# Fitting a minibinder to a patch of arginines and hydrophobic loops

Arginine poses an awkward problem for a binder: its charged tip needs water or a polar partner, while its hydrocarbon stem can lie against something greasy. On this DUF4926 domain-containing protein from Methylobacterium, strands carrying arginines sit beside loops rich in valine, proline and leucine. A binder has to accommodate both kinds of chemistry on one face.

Target sequence: MSYDLVRQTHPGAPAVVGARVRHTPTGRLGRVAPAVPGLGALLRVRFEGEVLPCRVDPDSLVFETAALVTLPERRP

Starting minibinder, 75 residues: MNKKKITAEMFKELKETHLQEAESIDPEDRKGFKEYYQDVVKIIEKKIKEYDGDEEAIEAFKKFKKLVESIIKKL

Here is the predicted structure of the unmutated complex.
């Protein structure tokens, strides 16, 4: 089982298990959880302090890659 | 208001969810799955401390921790 549909519908989202994410509406940090059947175009995210992941719209997430977590010293 | 109660039904869901996840482990993404489950172990350890004095909840979290550790060993 994989996030192929999410990657198809949200090609800028590195929907990879273990990827660090931030939920934009709440500012909460989490990690992308493994996919399960029936997700459609949603991601499962385990937020800090939670034992269960929850289903989250990829549009509500910012993926914290090295570029997103690093201070903005990179030239635009 | 009411203190959150950890139930047997909740722990059944925790175990079933993580067993289902483990069936979908992608060998090419083994590192990501390992990091993910290592974080789960850390979260469980914090929960055990938070539920100090609640022996039923602690025992359930310990069983869940062992399940997650067994998943990590297979990675």

Every structure and binding outcome described here came from computation rather than experiment.

In the starting model, the binder's first helix lay against target Pro34, Val36, Pro37, Arg44, Val51 and Leu52. Its second helix covered target Arg31, Arg46 and their neighbours. In each round, a script mutated the best design so far, called the parent.

## Round 1: His18Gln and Gly32Val

Binder His18, in helix 1, grazed target Val51, while binder Gly32, in helix 2, brushed target Val17 and Gly18. The variant's affinity was estimated to be close to that of the parent, which stayed.

Gln18 had no stable contact, and Val32 rested against target Val17. The binder shifted, and its Leu14 left target Val51 and Leu52 as other contacts formed. Gains and losses may have cancelled.

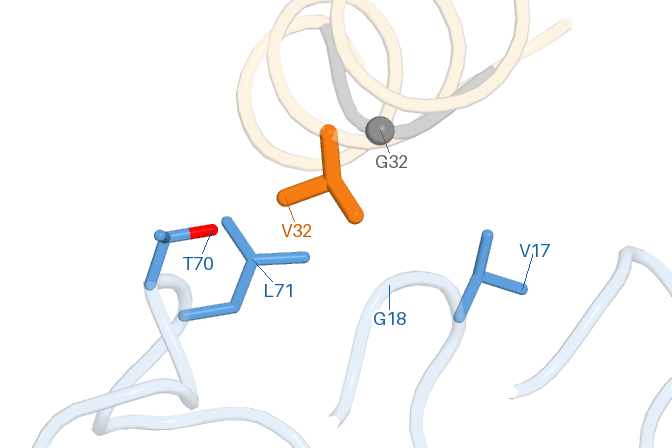
Gly32Val near target Val17 and Gly18, with the old side chain in gray, the new one in orange and target residues in blue. Here and below, any dashes link polar atoms that lie close in one sampled model; the discussion ignores those that don't recur across predictions.

## Round 2: Asp39Leu and Phe64Asn

Binder Asp39, in helix 2, formed a salt bridge with target Arg31, and binder Phe64, in helix 3, just reached target Val51. With both mutations in place, the binder was predicted to fall far short of the parent and was dropped.

The model found no reliable placement for it. Leucine cannot form a salt bridge, and asparagine replaces a large hydrophobic ring with a small polar group, so either could have been responsible.

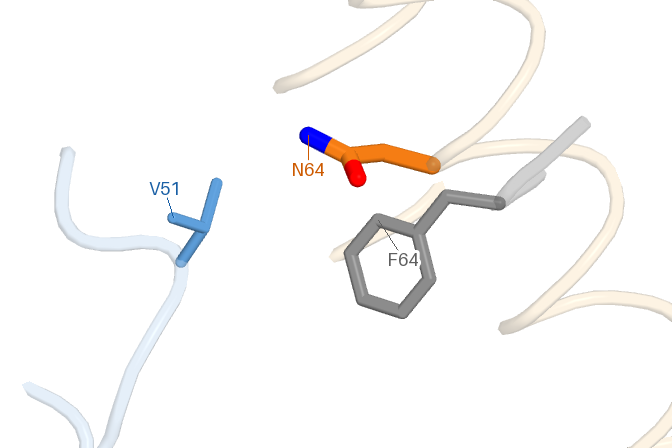
Phe64Asn beside target Val51, with the variant superimposed on the parent's pose.

## Round 3: Glu21Leu and Tyr36Ala

Binder Glu21, in helix 1, touched target Pro34 and paired with target Arg44. Binder Tyr36, in helix 2, spread across target Val32, Ala33, Pro34 and Arg46. With these mutations, the binder's modelled grip was far worse, and neither was kept.

Its position on the target became uncertain. Removing the broad tyrosine ring is a plausible cause, but that cannot be separated from losing the glutamate's charge.

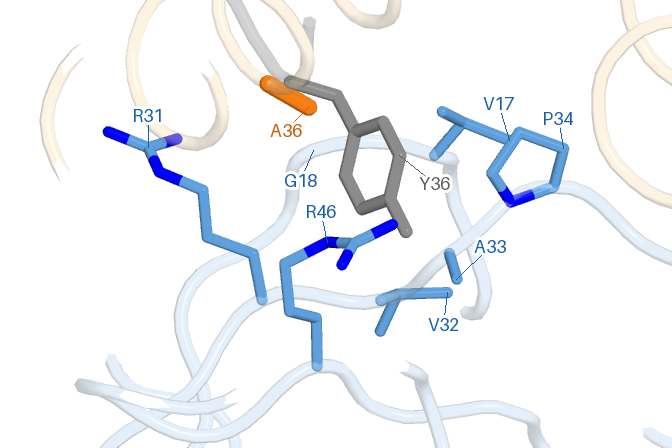
Tyr36Ala overlaid on the parent's pose, near target Val32, Ala33, Pro34 and Arg46.

## Round 4: Gly32Tyr and Ile43Arg

In helix 2, binder Gly32 skimmed target Val17 and Gly18, and binder Ile43 leaned on target Arg46. The model said these mutations greatly weakened the interface, so the parent remained.

No dependable arrangement emerged. The new arginine may have repelled target Arg46, or tyrosine may have been too bulky for the space around a glycine.

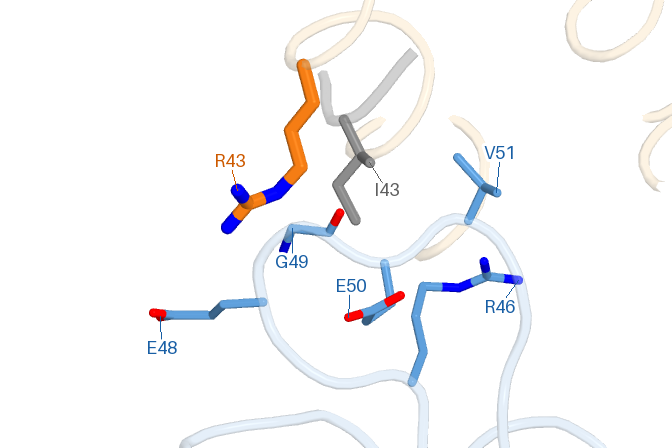
Ile43Arg overlaid on the parent's pose, near target Arg46 and Glu48 through Val51.

## Round 5: Ser24Gly and Ile43Thr

Binder Ser24, in a loop, touched target Met1, and binder Ile43 still lay against target Arg46. The pair was predicted to leave the binder better able to bind, and this variant became the parent.

Gly24 made no lasting contact. Thr43 hydrogen-bonded to target Arg46 and nestled against target Gly49, Glu50 and Val51. The binder also moved, bringing its Met10 onto target Val51 and its Glu13 into a salt bridge with target Arg44. Threonine is branched like isoleucine but offers a hydroxyl, which probably suited the arginine, although the glycine may also have helped.

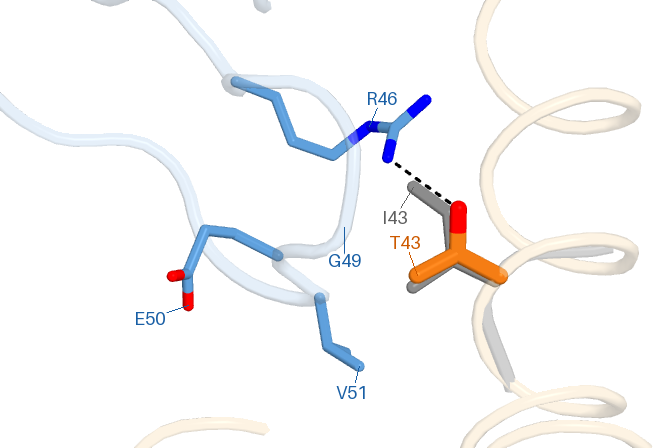
Ile43Thr with target Arg46, Gly49, Glu50 and Val51.

## Round 6: Glu35Leu and Lys47Glu

In helix 2, binder Glu35 now only grazed target Arg31. Binder Lys47 hydrogen-bonded to the backbone of target Gly49 and lay along target Val51. The variant's estimated affinity was about the parent's, and it was not adopted.

Leu35 remained a marginal contact, while Glu47 lost the hydrogen bond and kept only a light touch on the loop. That bond was apparently dispensable here.

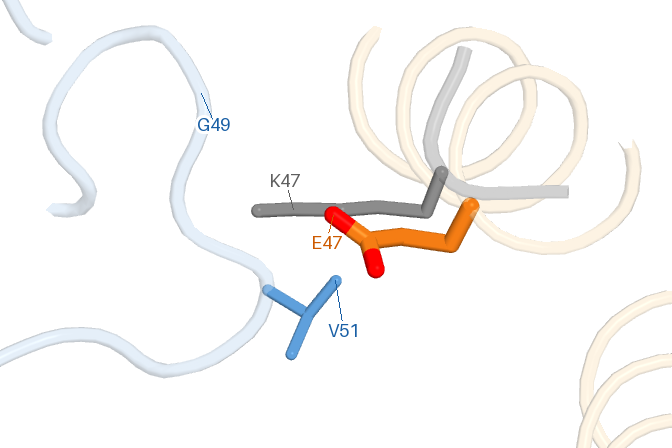
Lys47Glu beside target Gly49 and Val51.

## Round 7: Met1Ser and Arg30Lys

Neither the binder's own Met1, at the start of its chain, nor its Arg30, in helix 2, had a stable target contact. With both replaced, the binder was predicted to outbind the parent, and the mutations were carried forward.

Ser1 and Lys30 did not engage the target either, so the contacts do not explain the gain.

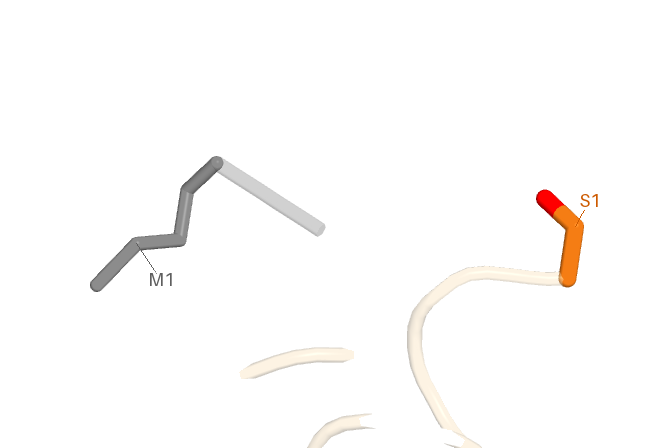
Met1Ser, with the parent overlaid on the new pose and no target residue close enough to draw.

## Round 8: Glu13Pro and Thr43His

Binder Glu13, in helix 1, paired with target Arg44 and touched target Leu52 and Pro53. Binder Thr43 hydrogen-bonded to target Arg46. With these mutations, the computed grip was far worse, and both were discarded.

Pro13 had no lasting contact, and His43 bonded to the backbone of target Gly49 instead. Losing both links to the arginines was probably costly, and proline may also have distorted the helix.

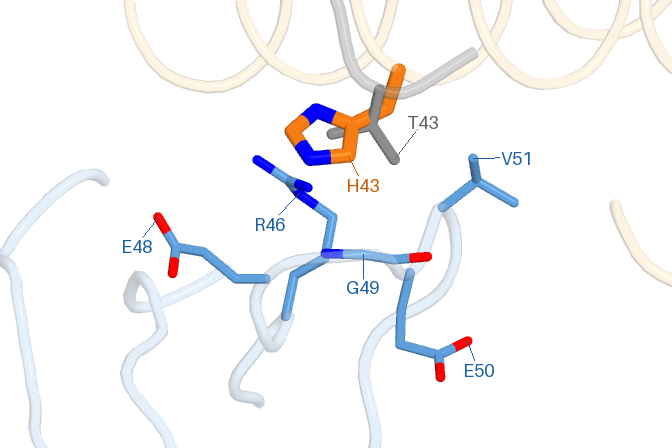
Thr43His with target Arg46 and Glu48 through Val51.

## Round 9: Thr17Ile and Val40Asp

Binder Thr17, in helix 1, rested on target Pro34, and binder Val40, in helix 2, on target Arg46. The model said these mutations left the interface about as strong, so the parent stayed.

Ile17 only brushed target Arg44 and Leu52, while Asp40 gained a salt bridge with target Arg46. Binder Glu21 replaced binder Glu13 as the partner of target Arg44. The added charge pair may have done little more than repay the cost of stripping water from it.

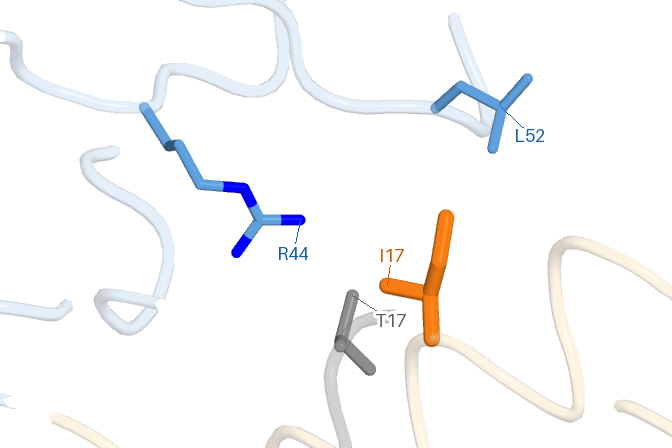
Thr17Ile near target Arg44 and Leu52, with the parent overlaid on the new pose.

## Round 10: Thr43Asn and Phe64Met

Binder Thr43 held its hydrogen bond to target Arg46, and binder Phe64 by now sat against target Val51. The variant was expected to be less able to bind and was set aside.

Asn43 bonded to the backbone of target Glu50 rather than to the arginine, and Met64 made no stable contact. Either loss could account for the decline.

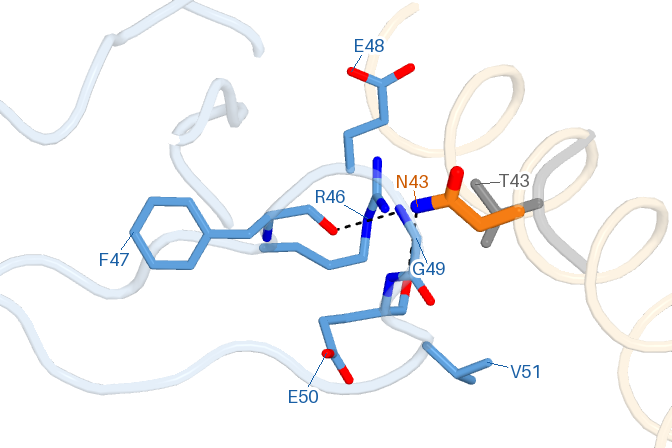
Thr43Asn with the target stretch from Arg46 to Val51.

## Round 11: Thr17Val and Asp39Glu

Binder Thr17 touched target Pro34, and binder Asp39 now formed its salt bridge with target Arg46. The variant's affinity was estimated to be lower than that of the parent, which was retained.

Val17 merely grazed target Arg44. Glu39 lay against target Arg31 without a salt bridge, suggesting that the longer acid fitted less well. Helix 1 contacts also rearranged, however, so the cause remained uncertain.

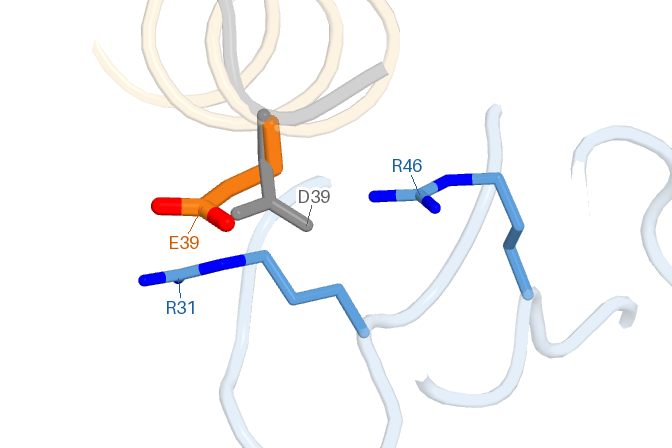
Asp39Glu with target Arg31 and Arg46.

## Round 12: Leu14Ala and Val40Leu

Binder Leu14, in helix 1, no longer had a stable target contact, while binder Val40 touched target Arg46. With both mutations in place, the binder was predicted to outbind the parent by a wide margin, and it became the new parent.

Ala14 stayed out of contact, but Leu40 reached both target Arg46 and Val51. Binder Ile6 and Glu9 settled onto target Leu52, and binder Glu23 hydrogen-bonded to the backbone of target Met1. Leucine's extra reach may have filled a gap, while the smaller alanine may have let helix 1 reseat. Neither was tested alone.

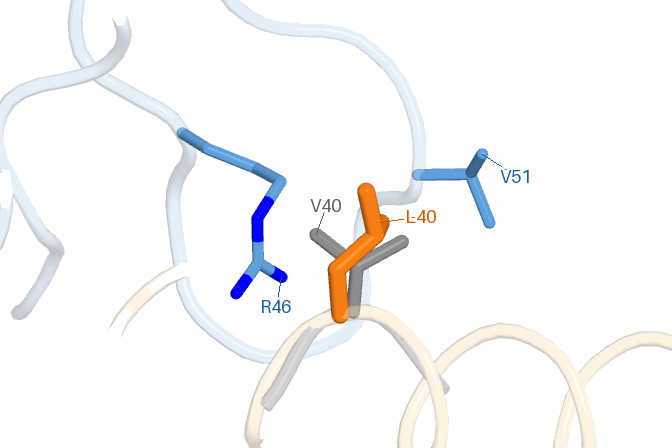
Val40Leu with target Arg46 and Val51.

## Round 13: Lys15Met and His18Thr

Binder Lys15 and His18, both in helix 1, had no persistent target contacts. With these mutations, the modelled grip was worse, and the parent stayed.

The new residues made none either, yet binder Ile6 and Glu9 left target Leu52, and binder Met10 left target Val51. Other contacts formed, so the effect was probably an indirect change in how the helix sat.

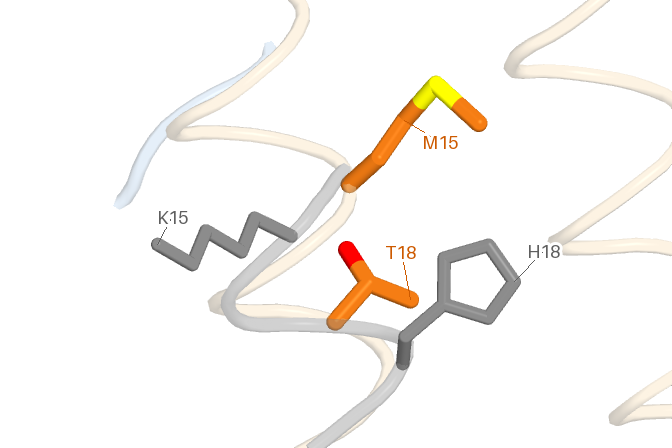
Lys15Met and His18Thr, with the parent overlaid on the new pose and no target residue near enough to draw.

## Round 14: Glu35Ala and Lys42Arg

In helix 2, binder Glu35 skimmed target Arg31, and binder Lys42 had no regular target partner. The model said the mutations left binding essentially unchanged, and they were not kept.

Ala35 and Arg42 behaved like the residues they replaced, although binder Met10 lost target Val51. Both positions seemed peripheral.

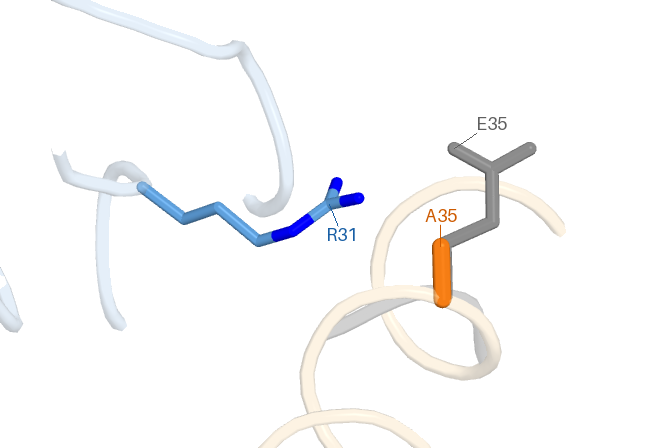
Glu35Ala beside target Arg31.

## Round 15: Ile6Ala and Phe11Leu

In helix 1, binder Ile6 pressed against target Leu52, while binder Phe11 had no stable target contact. The pair was predicted to leave the binder less able to bind and was dropped.

Neither new residue engaged the target. The binder shifted, separating its Glu9 from target Leu52 and its Glu13 from target Arg44 and Pro53. Alanine was perhaps too short to anchor the helix, or Leu11 may have altered the binder's internal packing.

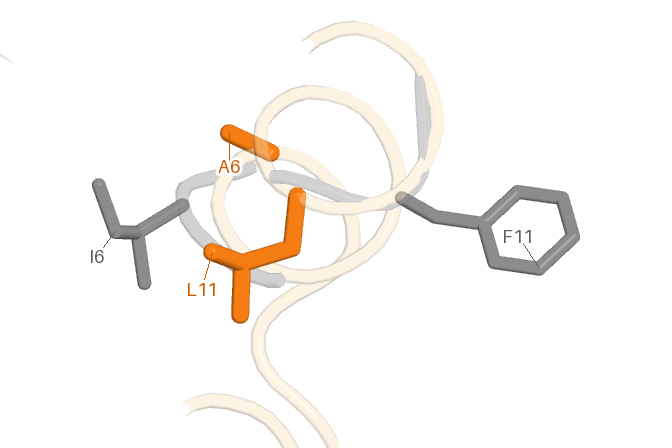
Ile6Ala and Phe11Leu, with the parent overlaid on the new pose and no target residue within drawing range.

## Round 16: Glu35Ala and Tyr37Leu

In helix 2, binder Glu35 lightly touched target Arg31, as binder Tyr37 did target Pro34. The variant's estimated affinity was far below the parent's, and it was discarded.

Both light contacts vanished, and binder Ile6, Glu23 and Thr43 lost contacts too. Because Glu35Ala had been tolerated in round 14, Tyr37Leu was the likelier cause. The ring may have supported the binder's shape.

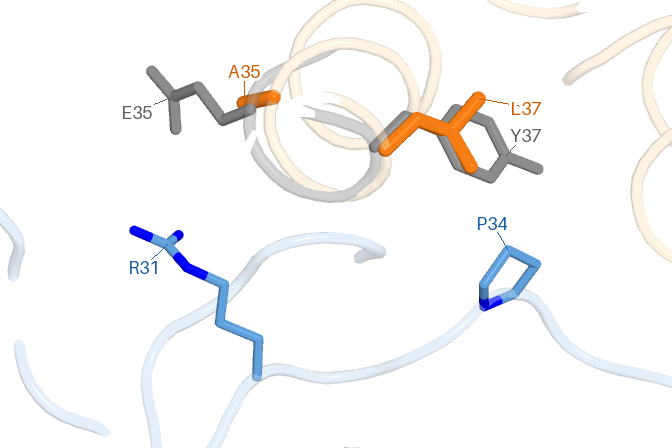
Glu35Ala and Tyr37Leu with target Arg31 and Pro34.

## Round 17: Glu9Val and Phe64Val

Binder Glu9 lay on target Leu52, and binder Phe64 on target Val51. With both valines in place, the binder was predicted to fall far behind the parent, and neither was kept.

Neither valine held a target contact, and binder Ile6 also left target Leu52. The shorter side chains probably lacked the reach to enclose this loop.

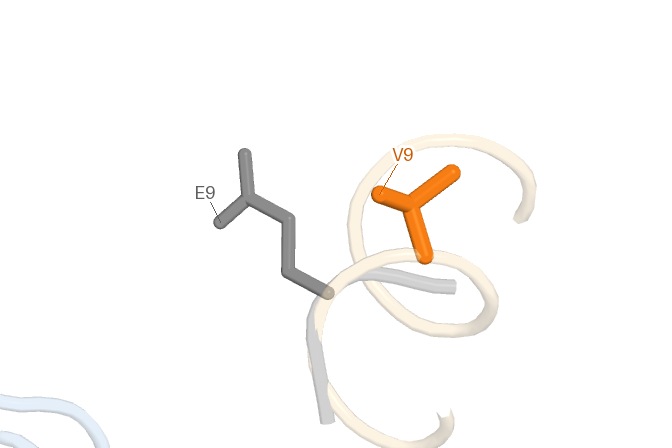
Glu9Val, with the parent overlaid on the new pose and no target residue close enough to show.

## What this target wants from a binder

The best design came from round 12 and carried Met1Ser, Leu14Ala, Ser24Gly, Arg30Lys, Val40Leu and Ile43Thr. Its predicted binding was far better than the starting design's, and its interface was modelled with confidence.

Final sequence: SNKKKITAEMFKEAKETHLQEAEGIDPEDKKGFKEYYQDLVKTIEKKIKEYDGDEEAIEAFKKFKKLVESIIKKL

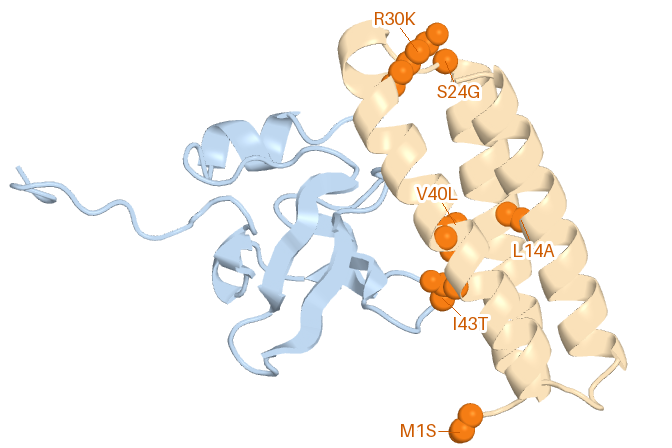
The final complex, with the target in pale blue, the binder in pale orange and side chains that differ from the start as orange spheres.

The predictions favored mixed chemistry on helix 2, gathered around target Arg46. That meant a broad aromatic ring at binder position 36, also covering target Arg31 through Pro34, a short acid at 39, a leucine at 40 reaching to target Val51, and a small hydroxyl-bearing threonine at 43.

They also favored enclosing the target's hydrophobic loop. Binder Met10, Ile44, Phe61 and Phe64 surrounded target Val51, while binder Ile6, Glu9 and Glu13 covered target Leu52, with Glu13 also pairing with target Arg44.

Because mutations came in pairs, the warnings are tentative. The predictions disfavored binders with arginine, histidine or asparagine at 43, leucine or glutamate at 39, proline at 13, shortened side chains at 6 or 9, or no aromatic ring at 36, 37 or 64. Binder positions 35, 42 and 47 appeared more forgiving, but having little contact with the target did not by itself make a residue safe to change.